A loop glutamate was the most distinctive residue of this site on the target, a DUF3237 domain-containing protein from Halobacillus. Four CDR3 side chains of the starting nanobody gathered around it, while CDR1 and CDR2 reached for a nearby arginine and pair of valines.

Target sequence: MSRTISRGNNLIFHTDPGGQTIRAGKWVDVTKSYPDGINVSPFYTIRVFGGNRVVSEGPVTFKLIMKIDQVSFLMLDTITVSPGEQFTKTYDVPGTGLAIKAEADVGGGIDAVDVAVFGYKF

Starting nanobody: QVQLVESGGGLVQAGGSLRLSCAASGRTSIINAVGWFRRAPGKEREFVATIAWSGDETFYTDSVKGRFTISRDHAKNTVSLQMNSLRPEDTAVYYCAALRRFRSGGKYQKEFYWGQGTRVTVSA

This is the structural model for those sequences.
């Protein structure tokens, strides 16, 4: 296994530095700028960071959805994060596109999140 | 159990600046964040900016980014909103709000404490 694989691995998606607003009762598509999901097909693995800001009103639940083909999708993970906390997880890539959706656990307020995705090649 | 007193509203010409202040008293140890909301005539209240009660984390609605700055004076238990490059669409009653998060029965709950509001009018 060549160590040169790391030269092609980069940040492939992030939310705006000001954060992404999330509301209760509605799944917000954090990756909405990519209608077919973030293209992850070039990578063996991805690392996903999701953070819930300290100013958020309550916990946020993230859904990581992998597009396998034009009609097939896999729920890769579901993760709930309290205000001021974060997750970082690595996944083998079984498909072509990654969509990330988020919903606030408590209603009516301002919940703000940050998301980043990194890809790793051969 | 938390009282908020706003000040600093008024009339200003477009392009001008105002600084709003919100003084918190009472059981301030229960506060997680303090922010500003506004209500324009005929519209629903909207979020403007918030700052963590501890630390420096902030969050702004898109329409005020780069023009408004929220800050906290830890010594005086005050939160300020510096509003620059004001526009007529910023005309509203501005409310200070303190957020308390707590757990009850294993579930997160939230509670807001509101000030009375301060009027900001931006003339063309």
């Amino acid at each position: 296994m060549s160590r040169t694989i790391s030269r092609g691995n980069n940040l492939i998606f992030h939310t705006d530095p000001g954060g992404q607003t999330i509301r209760a009762g509605k799944w917000v598509d954090v990756t909405k700028s990519y209608p077919d999901g973030i293209n992850v097909s070039p990578f063996y693995t991805i690392r996903v960071f999701g953070g819930n800001r300290v100013v958020s009103e309550g916990p946020v639940t993230f859904k990581l959805i992998m597009k396998i083909d034009q009609v097939s999708f896999l729920m890769l993970d579901t993760i709930t994060v309290s205000p001021g906390e974060q997750f970082t997880k690595t996944y083998d890539v079984p498909g072509t596109g990654l969509a990330i959706k988020a919903e606030a656990d408590v209603g009516g307020g301002i919940d703000a999140v940050d998301v980043a995705v990194f890809g790793y090649k051969f | 159990q938390v009282q908020l007193v706003e000040s600093g509203g008024g009339l200003v010409q477009a392009g001008g600046s105002l600084r709003l202040s919100c003084a918190a008293s009472g059981r301030t140890s229960i506060i997680n964040a303090v922010g500003w909301f506004r209500r324009a005539p005929g519209k629903e209240r909207e979020f403007v900016a918030t700052i963590a009660w501890s630390g420096d984390e902030t969050f702004y609605t898109d329409s005020v980014k780069g023009r408004f700055t929220i800050s906290r004076d830890h010594a005086k238990n005050t939160v300020s909103l510096q509003m620059n490059s004001l526009r007529p669409e910023d005309t509203a009653v501005y409310y200070c709000a303190a957020l308390r998060r707590f757990r009850s029965g294993g579930k997160y709950q939230k509670e807001f404490y509101w000030g009375q509001g301060t009027r900001v009018t931006v003339s063309a």

All structures and binding effects here were computed, not measured. Numbering runs sequentially along each chain, not by an antibody scheme, and every replacement was in the binder. Note that both chains started with a Glu57: the target's was that loop glutamate, and the binder's sat in CDR2.

## Variant 1: Thr50 to Met

The short version for Thr50 to Met: likely worse binding. This CDR2 threonine had rested against target Val55, and with methionine no reliable docking emerged. The longer chain may not have fitted there. The starting design remained the incumbent.

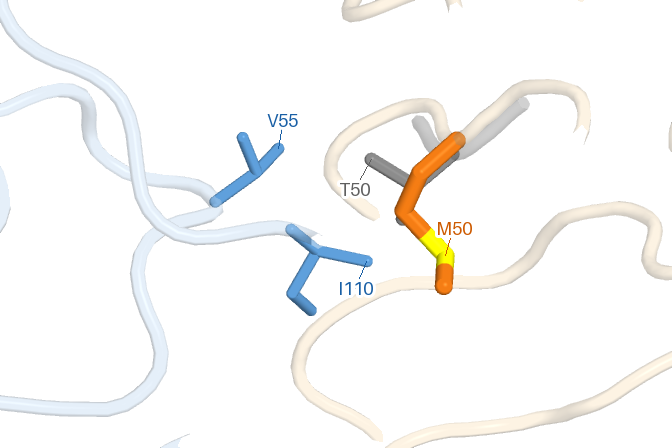
Thr50 to Met beside target Val55 and Ile110, with the old side chain gray, the new one orange and target residues blue. Dashes in these pictures mark polar contacts in a single prediction; only those that persist from model to model count as bonds in the text.

## Variant 2: Phe59 to Leu, Tyr108 to Leu

Together, Phe59 to Leu and Tyr108 to Leu boosted predicted affinity. In CDR2, Phe59 had spread over target Gly18, Gly19, Thr21, Ile110 and Ala112, whereas leucine settled against Val55 and Ala112, a natural match for an aliphatic side chain. In CDR3, Leu108 kept the tyrosine's contacts with target Pro59 and Pro83. Binder Arg101 stopped leaning on target Glu57. This comparison could not divide the credit, and both leucines were carried forward.

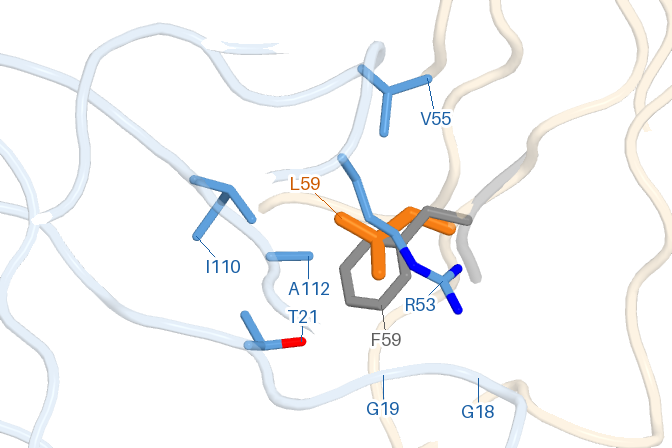
Phe59 to Leu among target Gly18, Gly19, Thr21, Val55, Ile110 and Ala112.

## Variant 3: Lys110 to His

In the presence of Lys110 to His, modelled binding appeared greatly diminished. The CDR3 lysine had formed a salt bridge with target Glu57, and the variant could not be placed reliably. Histidine is shorter and mostly uncharged, so it probably could not sustain that pairing.

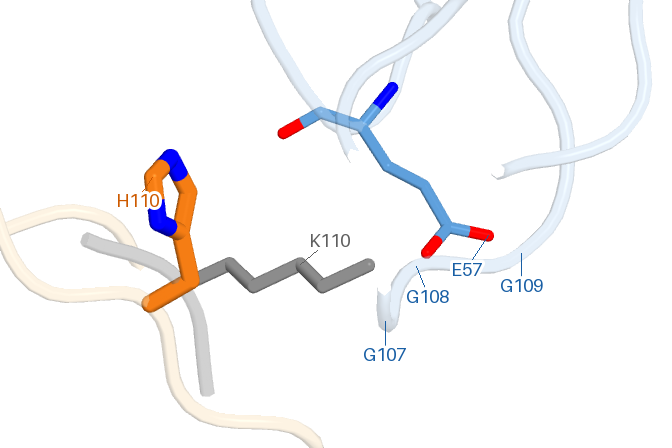
Lys110 to His, laid onto the earlier pose, near target Glu57 and Gly107 through Gly109.

## Variant 4: Glu57 to Ser, Ser104 to Arg

Judged against the incumbent, the variant with Glu57 to Ser and Ser104 to Arg had a far looser predicted hold. Binder Glu57 had lain against target Arg53 and Val54 and hydrogen-bonded to the backbone of Val54 and Val55. Ser104, in CDR3, had no lasting contact. No convincing complex formed, perhaps because serine lacked the reach and charge, although the new arginine could also have been responsible.

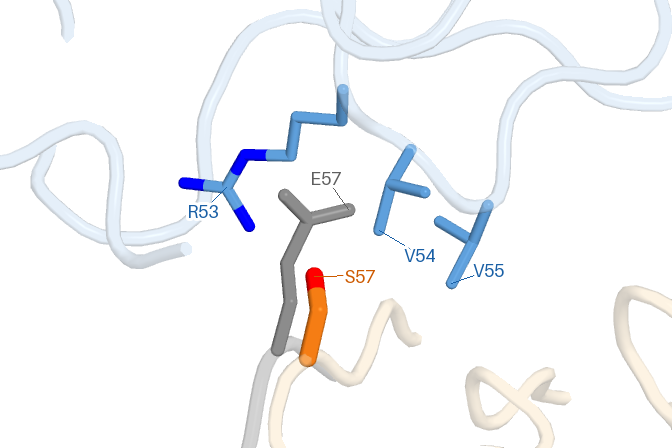
Binder Glu57 to Ser beside target Arg53, Val54 and Val55.

## Variant 5: Glu57 to Phe, Phe112 to Lys

With Glu57 to Phe and Phe112 to Lys, the binder was predicted to hold the target much less firmly. A phenyl ring cannot reproduce the glutamate's hydrogen bonds to the target backbone. In CDR3, Phe112 had pressed against target Glu57, and although lysine offered a complementary charge, the variant found no dependable position. Either loss could have mattered.

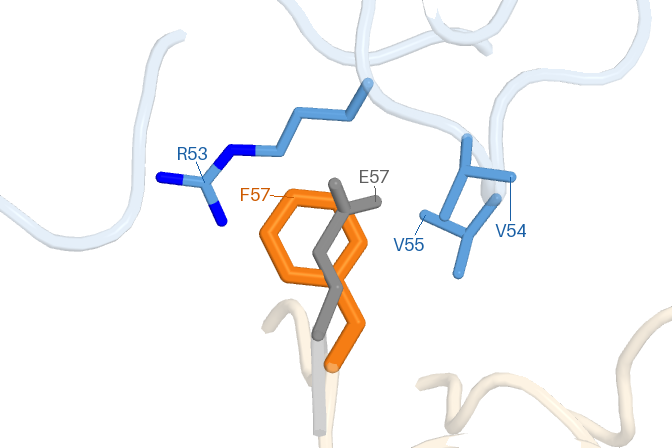
Binder Glu57 to Phe beside target Arg53, Val54 and Val55.

## Variant 6: Glu57 to Asp, Gln109 to Leu

For Glu57 to Asp with Gln109 to Leu, the short answer was likely worse binding. Aspartate kept both backbone hydrogen bonds and added a salt bridge to target Arg53, while binder Ala33 lost touch with target Val55. Position 109 in CDR3 made no steady contact before or after. The contacts did not clearly explain the decline.

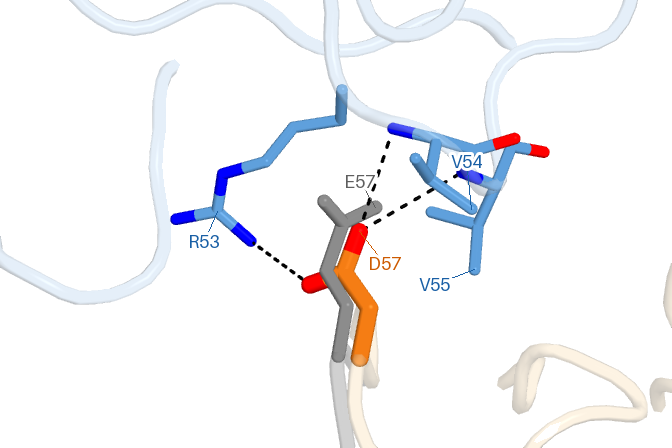
Binder Glu57 to Asp beside target Arg53, Val54 and Val55.

## Variant 7: Ala33 to Tyr, Ala52 to Ile

The Ala33 to Tyr and Ala52 to Ile replacements severely compromised computed affinity. Ala33 in CDR1 had touched target Val55, and Ala52 in CDR2 had touched Val54. Enlarging both left no trustworthy docking, which suggested that at least one had crowded the valines.

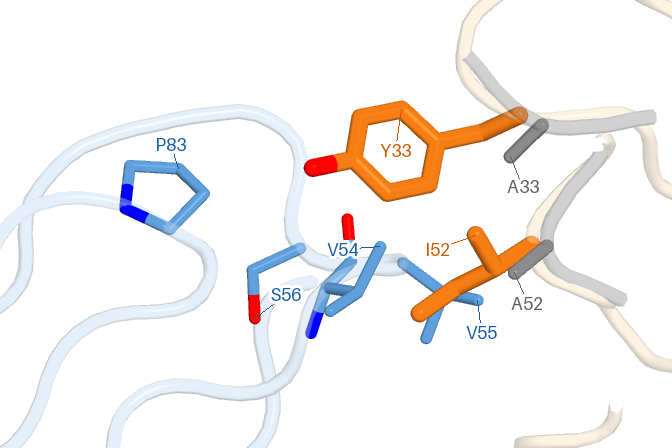
Ala33 to Tyr and Ala52 to Ile, laid onto the earlier pose, near target Val54, Val55, Ser56 and Pro83.

## Variant 8: Ile51 to Leu

With Ile51 to Leu present, predicted binding appeared sharply diminished. This CDR2 residue had only grazed target Val55, yet its isomer gave no reliable complex. So slight a contact did not explain the result; isoleucine's branching may have supported the shape of CDR2.

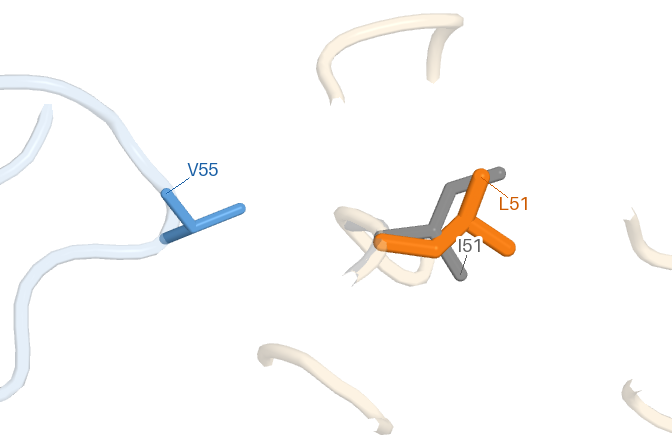
Ile51 to Leu near target Val55.

## Variant 9: Arg101 to Trp, Lys110 to Arg

Compared with the incumbent, the variant carrying Arg101 to Trp and Lys110 to Arg had a looser modelled hold. Arg101 in CDR3 had hydrogen-bonded to the backbone of target Val54 and Ser56 and rested on Pro83, while Lys110 paired with target Glu57. The binder now docked differently, with Trp101 on target Leu74 and Pro94, and Arg110 against Ile68 and bonded to its backbone. Keeping a positive charge at 110 was apparently not enough to preserve the original arrangement.

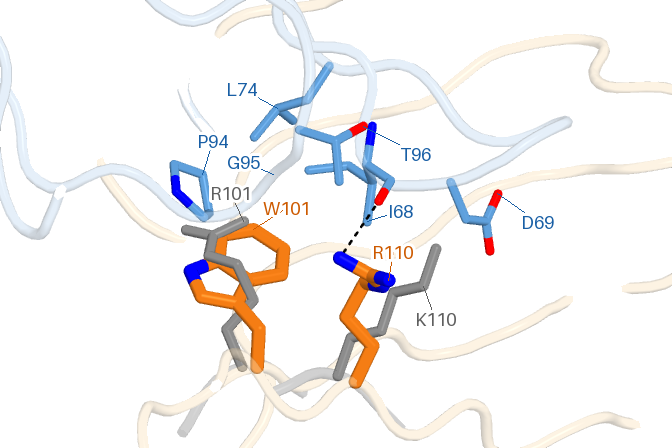
Arg101 to Trp and Lys110 to Arg, with the old binder laid onto the new pose, near target Ile68, Leu74 and Pro94.

## Variant 10: Arg101 to Tyr, Lys110 to Leu

With Arg101 to Tyr and Lys110 to Leu, the binder was expected to hold the target far less firmly. Its placement became uncertain. Leucine cannot form a salt bridge with target Glu57, and tyrosine has fewer hydrogen-bond donors than arginine for the neighbouring backbone, so CDR3 plausibly lost its polar anchors.

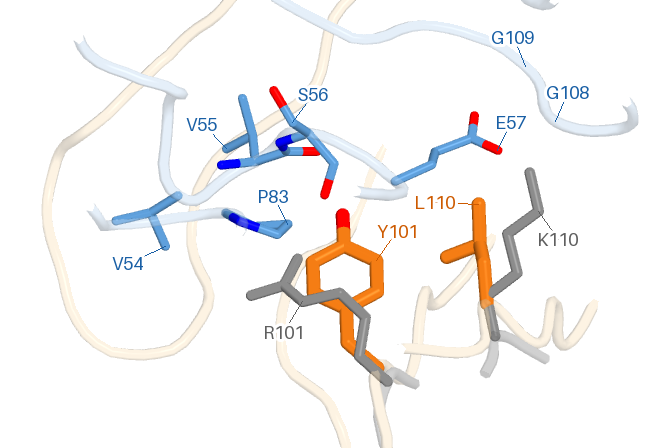
Arg101 to Tyr and Lys110 to Leu, laid onto the earlier pose, near target Val54, Ser56, Glu57 and Pro83.

## Variant 11: Arg103 to Thr, Lys110 to Ala

The short version for Arg103 to Thr plus Lys110 to Ala: likely much worse binding. Arg103 in CDR3 had only brushed target Ser82, whereas Lys110 supplied the bridge to target Glu57. No dependable complex emerged. Losing the lysine was the likelier cause, given variant 3, though this pair did not isolate it.

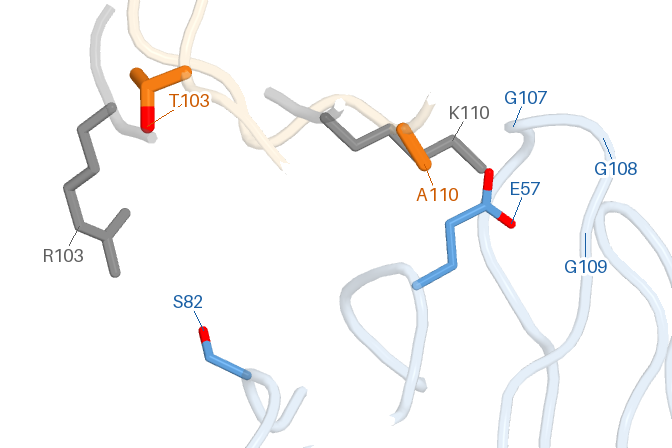
Arg103 to Thr and Lys110 to Ala near target Glu57, Ser82 and Gly107 through Gly109.

## Variant 12: Glu57 to Asp, Phe112 to Tyr

The Glu57 to Asp and Phe112 to Tyr replacements raised predicted affinity. Asp57 formed a salt bridge with target Arg53 and kept the backbone hydrogen bond to Val55, though not to Val54. Tyr112 still lay against target Glu57 and now hydrogen-bonded to it too. Framework Phe37 gained contact with target Gly108 and Gly109, and binder Leu59 with target Ile110, while binder Ala33 again left Val55.

Since aspartate had also appeared in the unsuccessful variant 6, the tyrosine hydroxyl was a tempting explanation, but neither replacement was tested alone. Both joined the two leucines in the new incumbent.

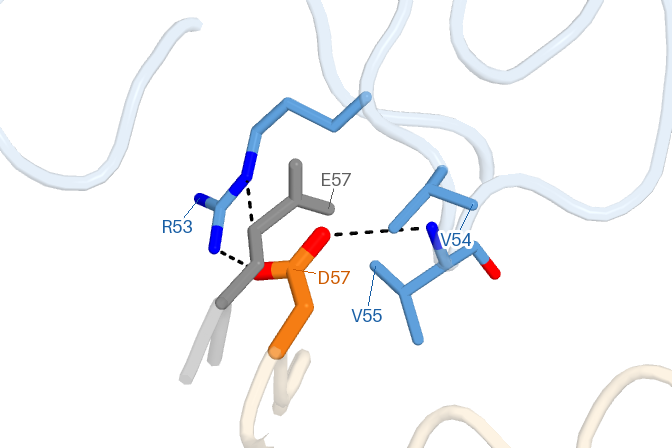
Binder Glu57 to Asp with target Arg53, Val54 and Val55.

## Variant 13: Ala52 to Lys, Leu99 to Lys

In the presence of Ala52 to Lys and Leu99 to Lys, computed binding appeared much diminished. Ala52 had skimmed target Val54 and Val55, and Leu99 in CDR3 had leaned on target Glu57. The variant could not be docked reliably. A long, charged chain may have suited the valines poorly, or the glutamate may have needed leucine's packing more than another charge.

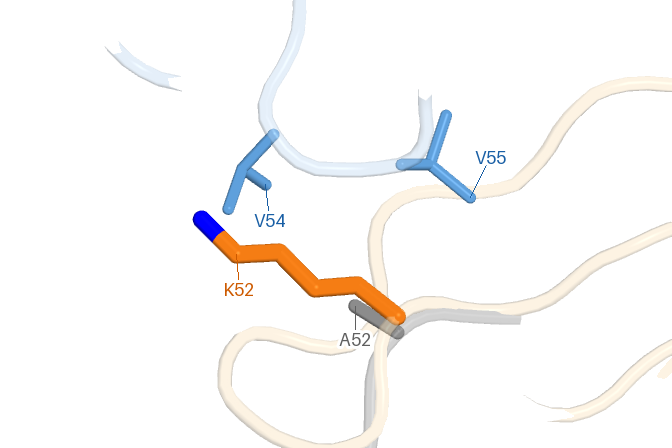
Ala52 to Lys, laid onto the earlier pose, beside target Val54 and Val55.

## Variant 14: Ala33 to Thr

Judged against the incumbent, the Ala33 to Thr variant's predicted hold was firmer. Alanine no longer made steady contact, and the slightly larger threonine reached target Val55, probably filling a small gap. Binder Lys110 also gained a salt bridge to target Asp105. In exchange, binder Thr50 left Val55, and Asp57 lost its Val54 contact and its hydrogen bond to Val55. Thr33 was carried forward.

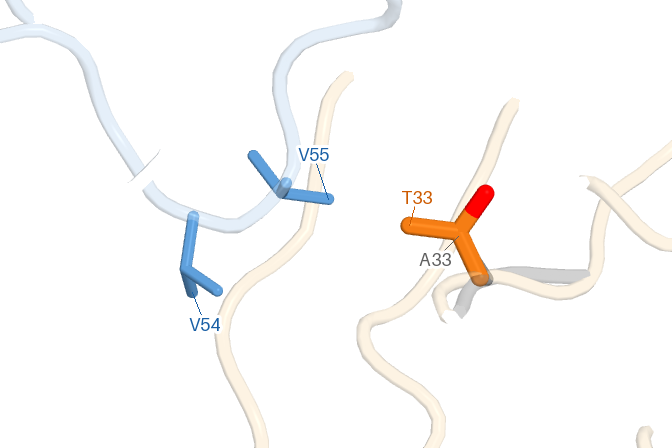
Ala33 to Thr beside target Val54 and Val55.

## Variant 15: Leu59 to Phe

With Leu59 to Phe, the modelled binder held the target far less firmly. Leucine had nestled against target Val55, Ile110, Asp111 and Ala112, and restoring the ring left no credible docking. This single replacement supported leucine's value here. Because the starting design had accommodated phenylalanine, the size of the penalty probably depended on the other accumulated changes.

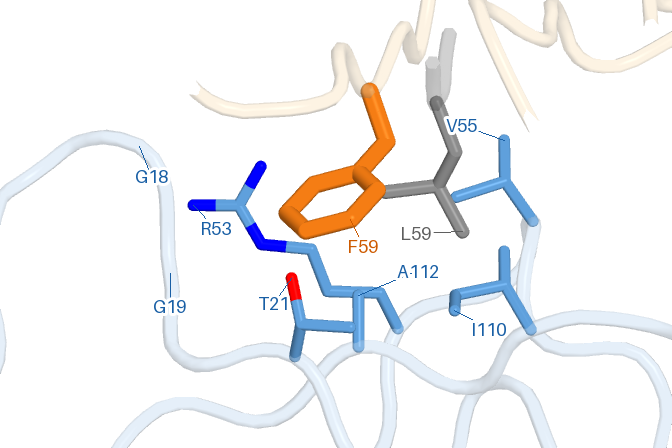
Leu59 to Phe among target Gly18, Gly19, Thr21, Val55, Ile110 and Ala112.

## What this target wanted

The best design was variant 14, predicted to bind far better than the start. It combined Ala33 to Thr, Glu57 to Asp, Phe59 to Leu, Tyr108 to Leu and Phe112 to Tyr.

Final nanobody: QVQLVESGGGLVQAGGSLRLSCAASGRTSIINTVGWFRRAPGKEREFVATIAWSGDDTLYTDSVKGRFTISRDHAKNTVSLQMNSLRPEDTAVYYCAALRRFRSGGKLQKEYYWGQGTRVTVSA

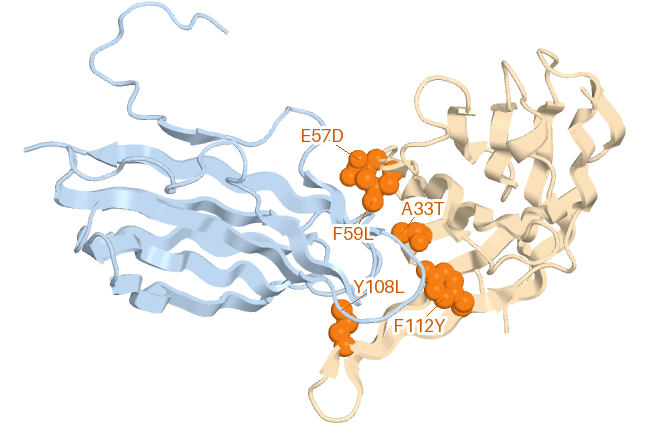
The final complex, with the target pale blue, the binder pale orange and side chains changed from the start as orange spheres.

The predictions favored surrounding target Glu57 with a lysine at binder position 110 for charge, a leucine at 99 for packing and a tyrosine at 112 for packing and hydrogen bonding, with Arg101 holding the adjacent backbone. They also favored an acidic residue at binder 57 facing target Arg53, and modestly sized side chains, Thr33 and Leu59, against target Val55. Framework Phe37 and Phe47 covered the target stretch from Gly108 to Ile110.

They disfavored every variant that replaced Lys110 or Arg101 or removed the acid at 57, though most of those carried two replacements. They also argued against bulky or long side chains at binder positions 33, 50, 52 and 59 near the valines, and against even the conservative exchange of Ile51 for leucine.